A single glutamate sits among lysines and hydrophobic side chains at this site on the S23 ribosomal protein from Bacteroidota. The binder is a helical minibinder of 63 residues.

Target sequence: MGFKFEKLIAWQKALGLSADIHELTLNFPQDEKYILTSQIKRAADSINLNIAEGSTGQTNKQFSVFLGYAIRSGIEVIACLHTAKKRGLIDLENFNKNYDRTEEVIKITQGLRNSLRNGDQSVD

Starting binder: MKKEIKKVYKIFGKDPDLQELIDIVLKSESVEELKKKGKKFIKKKGSKKIKKAYYMIMGMALL

Predicted starting complex, target first:
Amino acid sequence: MGFKFEKLIAWQKALGLSADIHELTLNFPQDEKYILTSQIKRAADSINLNIAEGSTGQTNKQFSVFLGYAIRSGIEVIACLHTAKKRGLIDLENFNKNYDRTEEVIKITQGLRNSLRNGDQSVD
Amino acid sequence: MKKEIKKVYKIFGKDPDLQELIDIVLKSESVEELKKKGKKFIKKKGSKKIKKAYYMIMGMALL
């Protein structure tokens, strides 16, 4: 039997997004703009890594903290996608595709995070 | 999935649209079927509350 995080839809989707972002950056030029490539790949990978690390925690509160980090990393991917589009590194089709996939990961991860709250008023 | 459904009702309260979403969840035989039917439902009838319930279910779901 594998680790709990391996079965989480949030983690599976975040892992897939990491692969999608890797593929996206293969078409980026190898010039001085390469810094953006490393930034977006780091941010995308951080989503699934934070979900995994949080899933091994002792408490739902600790898990929620790491899911927060994962969501912040997802927002960073969104910002990097905008930057890449503005710089002409990706076209509108690839921007929309990766934006939608990242947003879905953020929403599912937030849903998981919300499920950890003790029967309370913090559901928005 | 029984525990997850109980948690959703505890957090959001009962209403007809939430019950319809839960019926979709219970009738779905795969994660992909749930995703397709669930997203169609929240696009058609999805209040902010129902969309949050959907993503909470997706976040709790296990493969």

Every structure and outcome here is computed, with nothing measured in a lab.

At the start, the binder's fourth helix lays Y55, M56, M58 and M60 against target I9 and the stretch from K107 to S115. The binder's tail meets target K7, L8 and Q12, its third helix faces target I9, K13 and E104, and its first helix reaches target S115. Each variant is made from the current lead, initially the starting binder, and compared with it. All swaps are in the binder.

## Variant 1: V31I + G59Y

V31I + G59Y is predicted to impair binding severely. In the lead, binder V31 rests on target I9, while binder G59 grazes target L8, I108 and L112. The variant cannot be placed reliably on the target. A tyrosine may not fit where glycine sat, but this pair does not separate the two swaps.

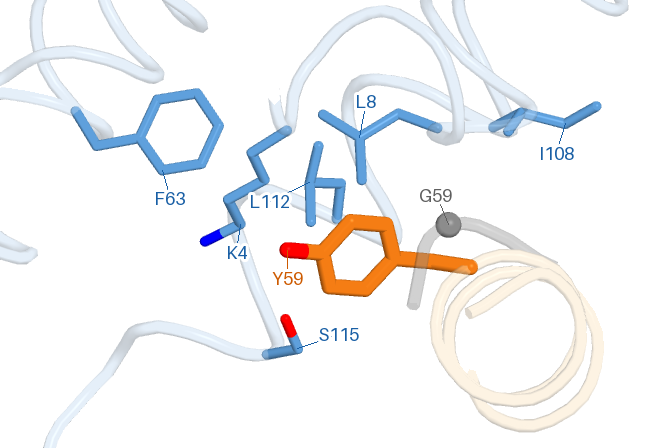
G59Y laid onto the earlier design's pose, with the old residue gray, the new one orange, and target K4, L8, F63, I108, L112 and S115 blue. Here and below, any dashes link polar atoms that lie close in one sampled model; the discussion ignores those that don't recur across predictions.

## Variant 2: K39N

With K39N, computed binding is essentially unchanged, and the lead stays. Binder K39, in the third helix, forms a salt bridge with target E104, which the shorter, neutral asparagine hardly reaches. That bridge seems to contribute little here.

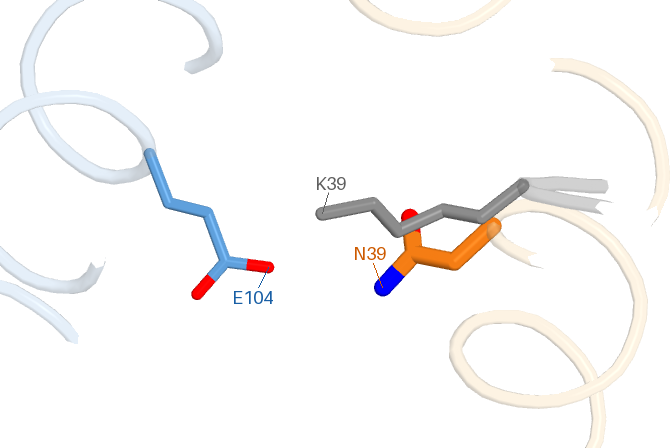
K39N beside target E104.

## Variant 3: M58Q

M58Q is predicted to weaken binding. The methionine lies against target I9 and I108, whereas the glutamine variant has no dependable pose. Glutamine is similar in length, so its polar amide is probably a poor partner for the two isoleucines.

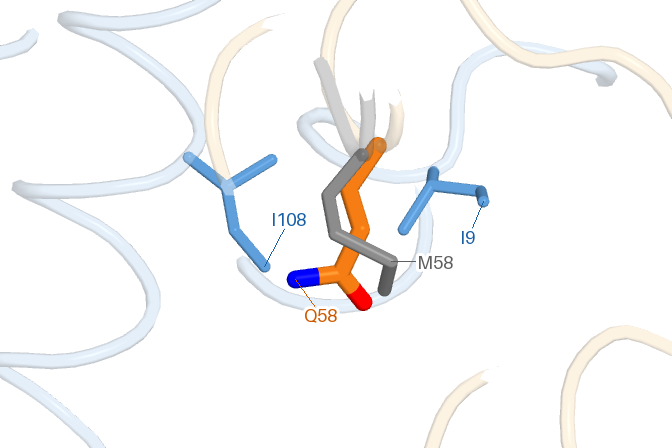
M58Q with target I9 and I108.

## Variant 4: K52F + G59F

For K52F + G59F, predicted affinity decreases sharply. Binder K52 has no consistent contact to lose, and the variant's placement is uncertain. A ring at binder position 59 again suggests crowding, though K52F may share the blame.

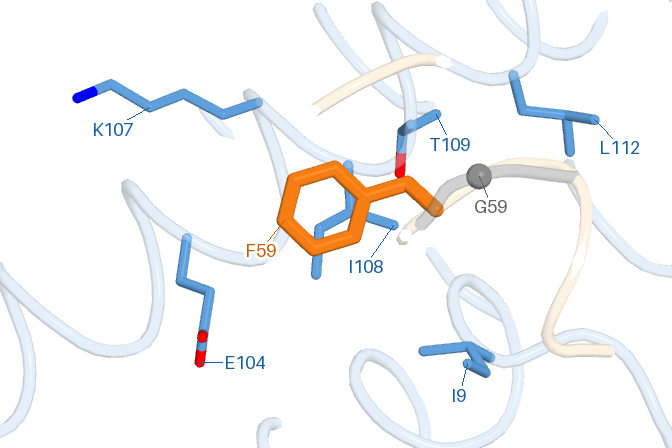
G59F overlaid on the earlier pose, with target I9, E104, K107, I108, T109 and L112.

## Variant 5: M56F

The M56F variant is predicted to bind more weakly. Binder M56 lies across target G111, N114 and S115, where the glycine leaves room on the helix surface. No trustworthy pose shows the phenylalanine's contacts, but a rigid ring may follow that surface less well than a flexible methionine.

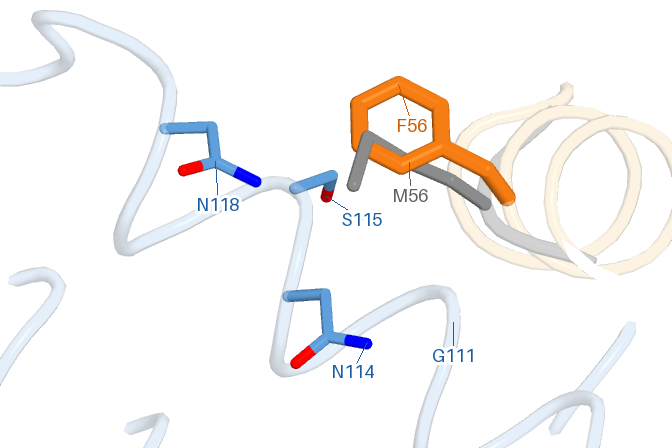
M56F near target G111, N114, S115 and N118.

## Variant 6: Y55E

With Y55E, computed binding goes down steeply. The tyrosine leans on target K107 and I108, and the variant has no clear docking position. Glutamate could in principle pair with the lysine, but that apparently cannot replace a broad aromatic surface.

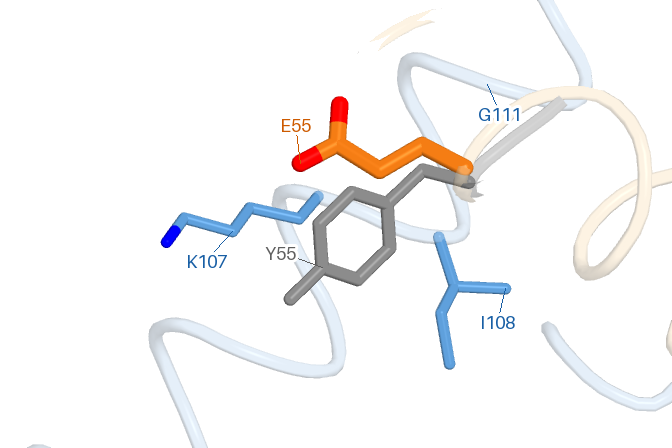
Y55E superimposed on the earlier pose, with target K107, I108 and G111.

## Variant 7: G59Y

G59Y alone is predicted to weaken binding greatly, so this swap is enough to account for the result of variant 1. The complex is again poorly defined. Glycine probably lets the fourth helix sit close to target L8, I108 and L112, leaving no space for a ring.

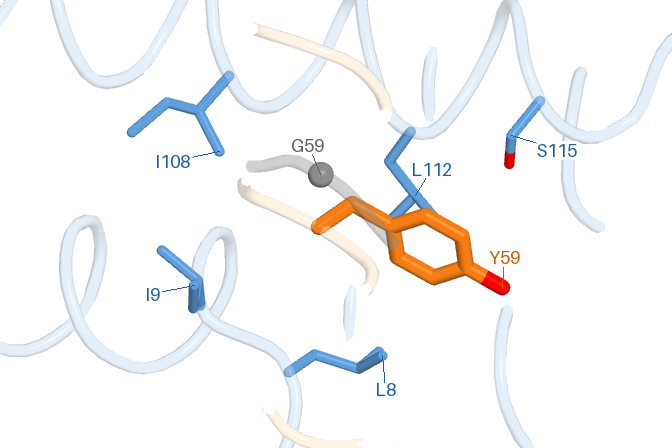
G59Y among target L8, I9, I108, L112 and S115.

## Variant 8: I11Y

I11Y is predicted to improve binding. The isoleucine, in the first helix, makes no lasting contact, while the longer tyrosine reaches R117, G119 and V123 near the target's C terminus. It likely helps by extending the edge of the interface, although in later leads it rests on target N114 instead. I11Y is carried forward.

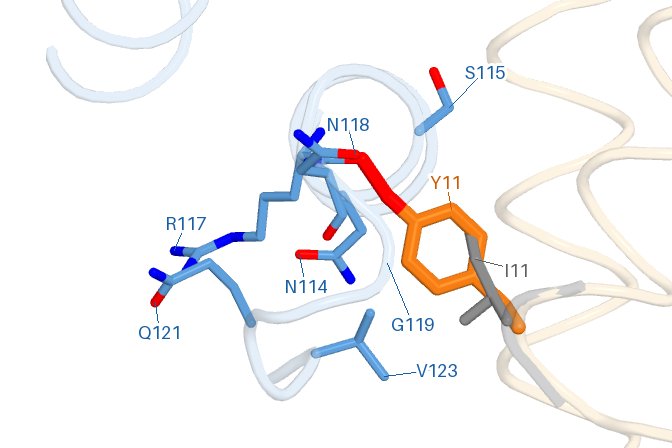
I11Y with target N114, S115, R117, N118, G119, Q121 and V123.

## Variant 9: M56A

Predicted affinity decreases greatly with M56A. The variant has no reliable pose, but a methyl group could hardly cover target G111, N114 and S115 as methionine does. Together with M56F, this suggests that the position needs both reach and flexibility.

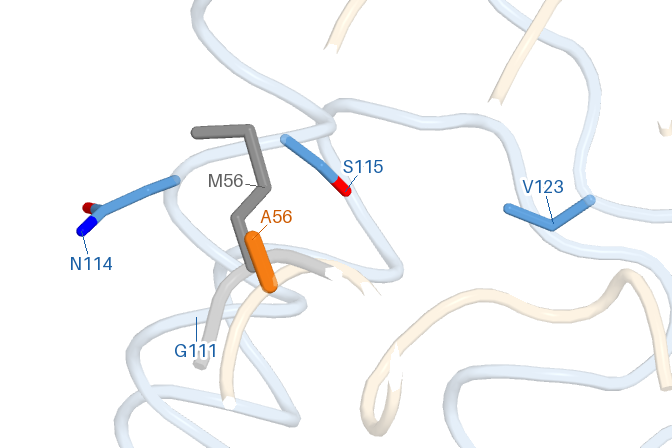
M56A with target G111, N114, S115 and V123.

## Variant 10: M56A + L63I

M56A + L63I is predicted to bind far more weakly. In the lead, binder L63 makes a backbone-to-backbone hydrogen bond with target K7 and touches target I9 and Q12. The variant's contacts are unresolved. Because M56A alone causes a large loss, little can be said about the isoleucine.

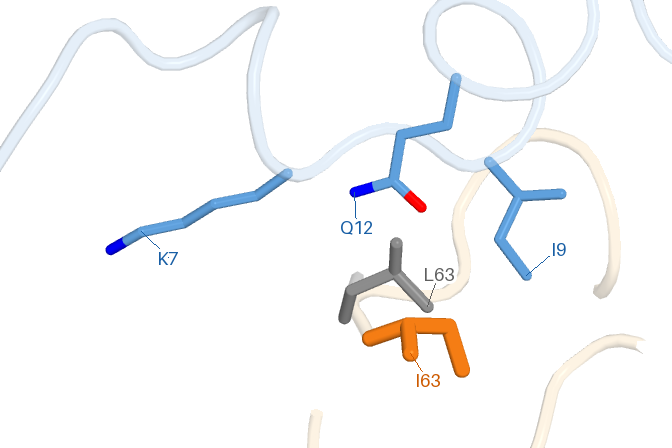
L63I beside target K7, I9 and Q12.

## Variant 11: M60Y + L63E

Computed binding goes down sharply with M60Y + L63E, and no convincing pose emerges. Tyrosine may be too bulky where binder M60 meets target S115, and glutamate would put a charge beside the hydrophobic target I9. Either swap, or both, could be responsible.

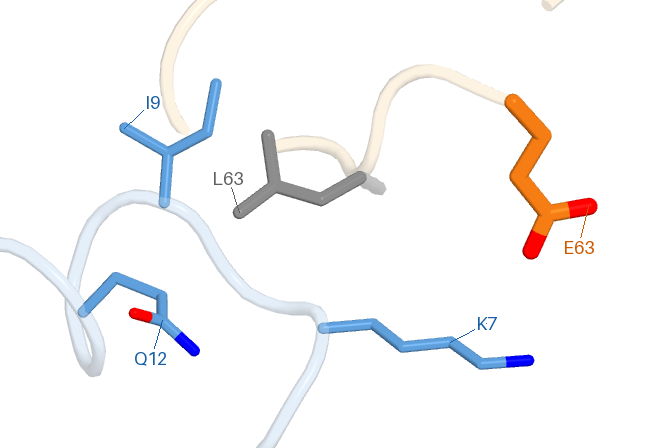
L63E laid onto the earlier pose, with target K7, I9 and Q12.

## Variant 12: K35E

K35E is predicted to strengthen binding greatly. In the current lead, this third-helix lysine sits close to target K13, and glutamate turns that like-charge pairing into a salt bridge. The gain seems to outweigh two new like-charge pairings: binder E35 near target E104, and binder K39 near target K13. Binder L63 also settles against target K7. K35E joins I11Y in the lead.

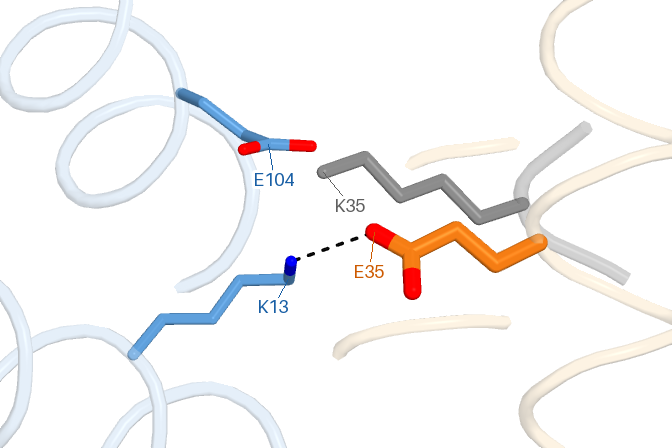
K35E with target K13 and E104.

## Variant 13: K39R + Y55S

K39R + Y55S is predicted to impair binding heavily. Arginine keeps the lysine's salt bridge with target E104 and its closeness to target K13. Serine still touches target K107 but loses I108, and binder K7 loses its hydrogen bond to the backbone of target S115. The missing ring is the likelier cause, in line with Y55E, although Y55S is not tested alone.

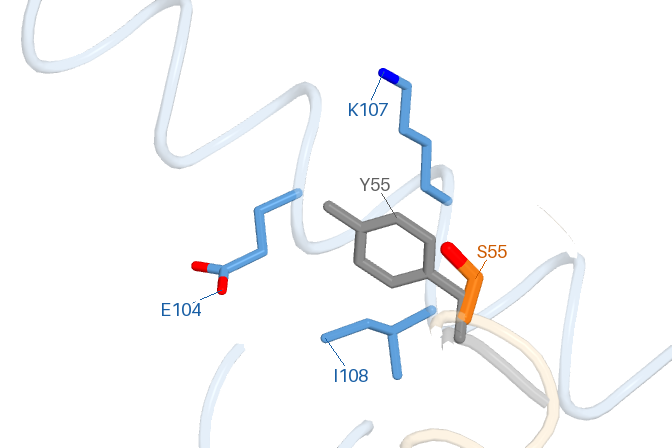
Y55S near target E104, K107 and I108.

## Variant 14: G59M + L63Y

With G59M + L63Y, predicted affinity decreases by a wide margin. The pose is too uncertain to read. Even a flexible side chain may crowd target L8, I108 and L112 from binder position 59, but the tyrosine could also disturb the tail's hold on target K7, I9 and Q12.

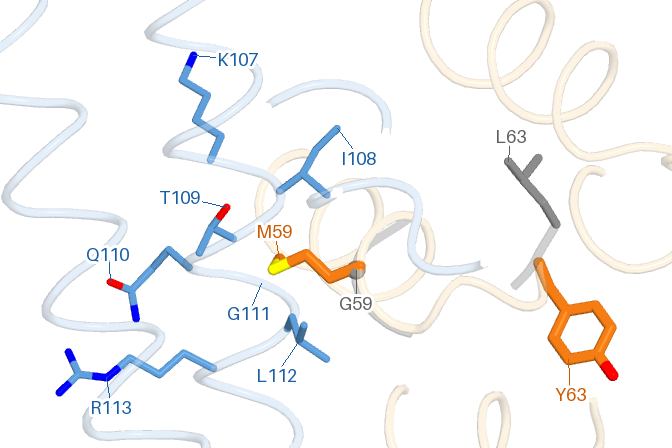
L63Y and G59M overlaid on the earlier pose, with target residues K107 through R113.

## Variant 15: M60T

M60T is predicted to weaken binding. Methionine presses against target S115, while the shorter threonine only skims target L112 and S115. Binder K7 loses its hydrogen bond to that serine's backbone, and binder L63 its packing against target K7. Reduced reach is a plausible cause, and threonine also suits a helix less well.

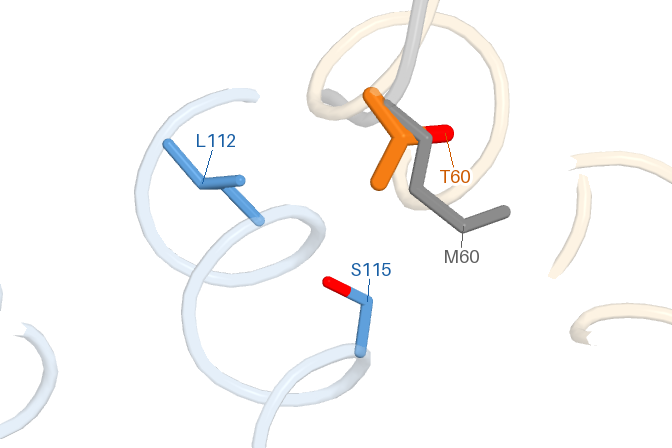
M60T beside target L112 and S115.

## Variant 16: M56E + A61L

Computed binding goes down with M56E + A61L. Glutamate keeps contact with target G111 but trades S115 for N114. Binder K7 loses its hydrogen bond to target S115, and binder Y11 leaves target N114. In the tail, leucine lies against target I9, which alanine only brushed, and binder L62 picks up target K4. The losses seem to outweigh these gains, and the pair is not kept.

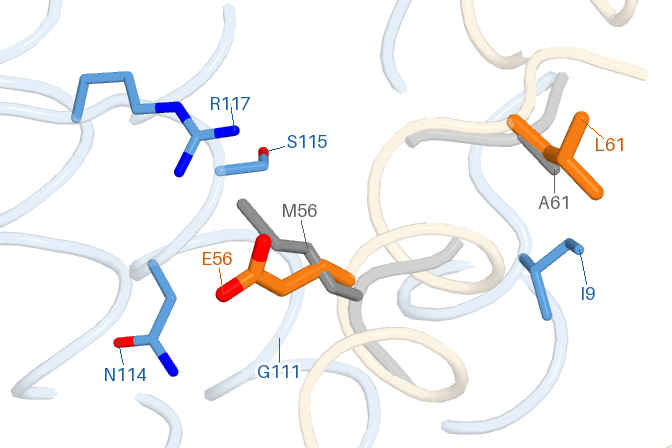
M56E and A61L with target I9, G111, N114, S115 and R117.

## Variant 17: K51E + A61L

Computed binding goes up with K51E + A61L. Binder K51 has no stable partner, whereas glutamate there forms a salt bridge with target K107. Leucine again adds hydrophobic contact with target I9, although binder L63 no longer nestles against target K7 and Q12. Either swap could help, and neither is tested alone. Both enter the lead.

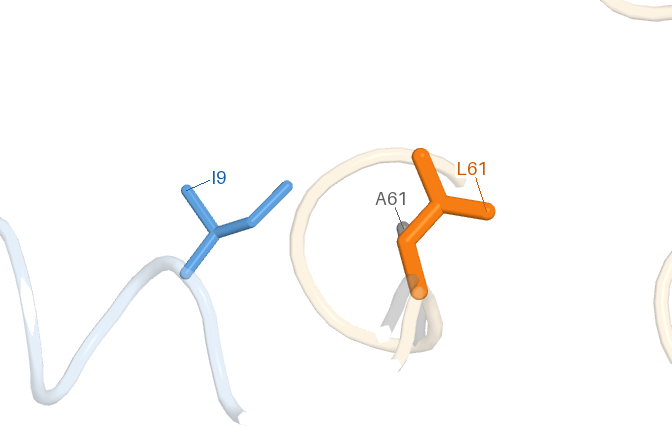
A61L next to target I9.

## Variant 18: M56E

On its own, M56E is predicted to impair binding. The side chain again keeps target G111 and shifts from S115 to N114. Binder K7 loses its hold on target S115, and binder Y11 moves from target N114 to N118. New contacts between binder Y55 and target E104, including a hydrogen bond, do not compensate. This patch appears to prefer a nonpolar chain, which may also explain variant 16.

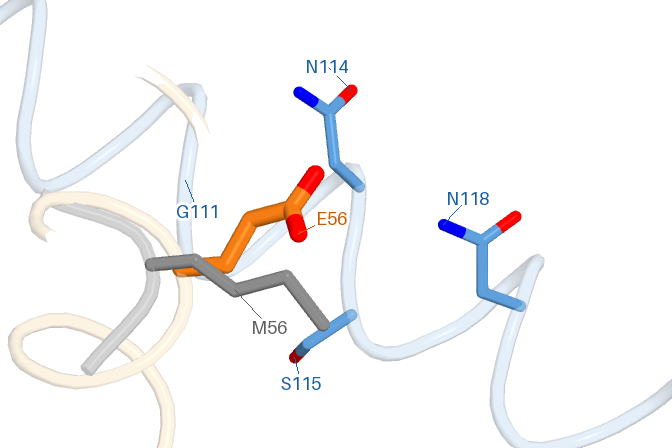
M56E near target G111, N114, S115 and N118.

## Variant 19: M60H

The M60H variant is predicted to bind much more weakly. Histidine makes only glancing contact with target L112 and S115, where methionine rested on the serine. Packing is also lost between binder K7, Y11 and M58 and target S115, N114 and I108, respectively. Binder Y55 gains a hydrogen bond to target E104, and binder L61 a backbone one to target I9. Such scattered changes suggest that the polar ring shifts how the whole binder sits.

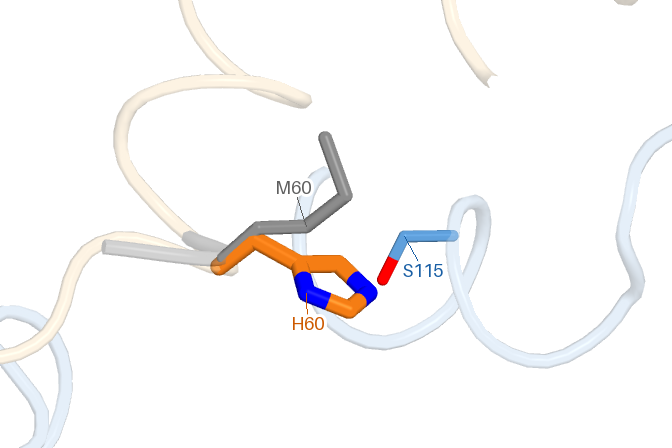
M60H beside target S115.

## The resulting design

The best design is variant 17, which carries I11Y + K35E + K51E + A61L and is predicted to bind far more tightly than the start.

Final binder: MKKEIKKVYKYFGKDPDLQELIDIVLKSESVEELEKKGKKFIKKKGSKKIEKAYYMIMGMLLL

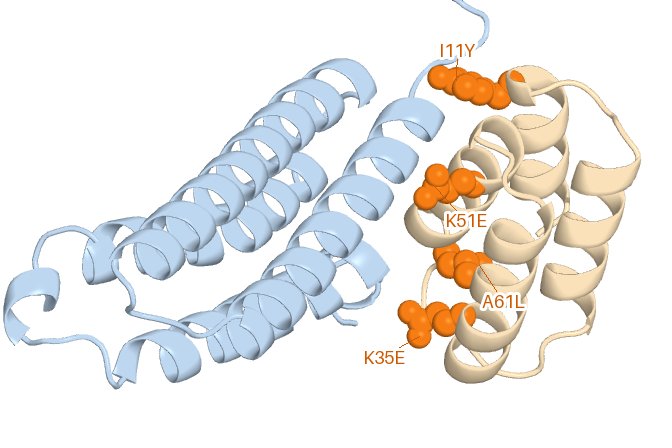
The whole final complex, with the target pale blue, the binder pale orange, and side chains that differ from the start as orange spheres.

## What this target wants

The predictions favor a closely fitted, largely nonpolar fourth helix. That means aromatic Y55 against target K107 and I108, hydrophobic M58 against target I9 and I108, and long, flexible M56 and M60 around target S115. Glycine is preferred at binder position 59, despite making so little contact itself.

Around this core, the predictions favor acidic side chains facing the target's lysines, most clearly binder E35 opposite target K13, and a tyrosine at binder position 11. Binder E51, opposite target K107, and binder L61, on target I9, are supported only as a pair. Binder position 39 tolerates asparagine. Every lead keeps the backbone hydrogen bond from binder L63 to target K7, but no variant isolates that leucine's side chain.

The binder changes to avoid, as modelled, are bulk at 59, loss of the ring at 55, a polar side chain at 58, a positive charge at 35, and short, ring-shaped or polar replacements for the methionines at 56 and 60.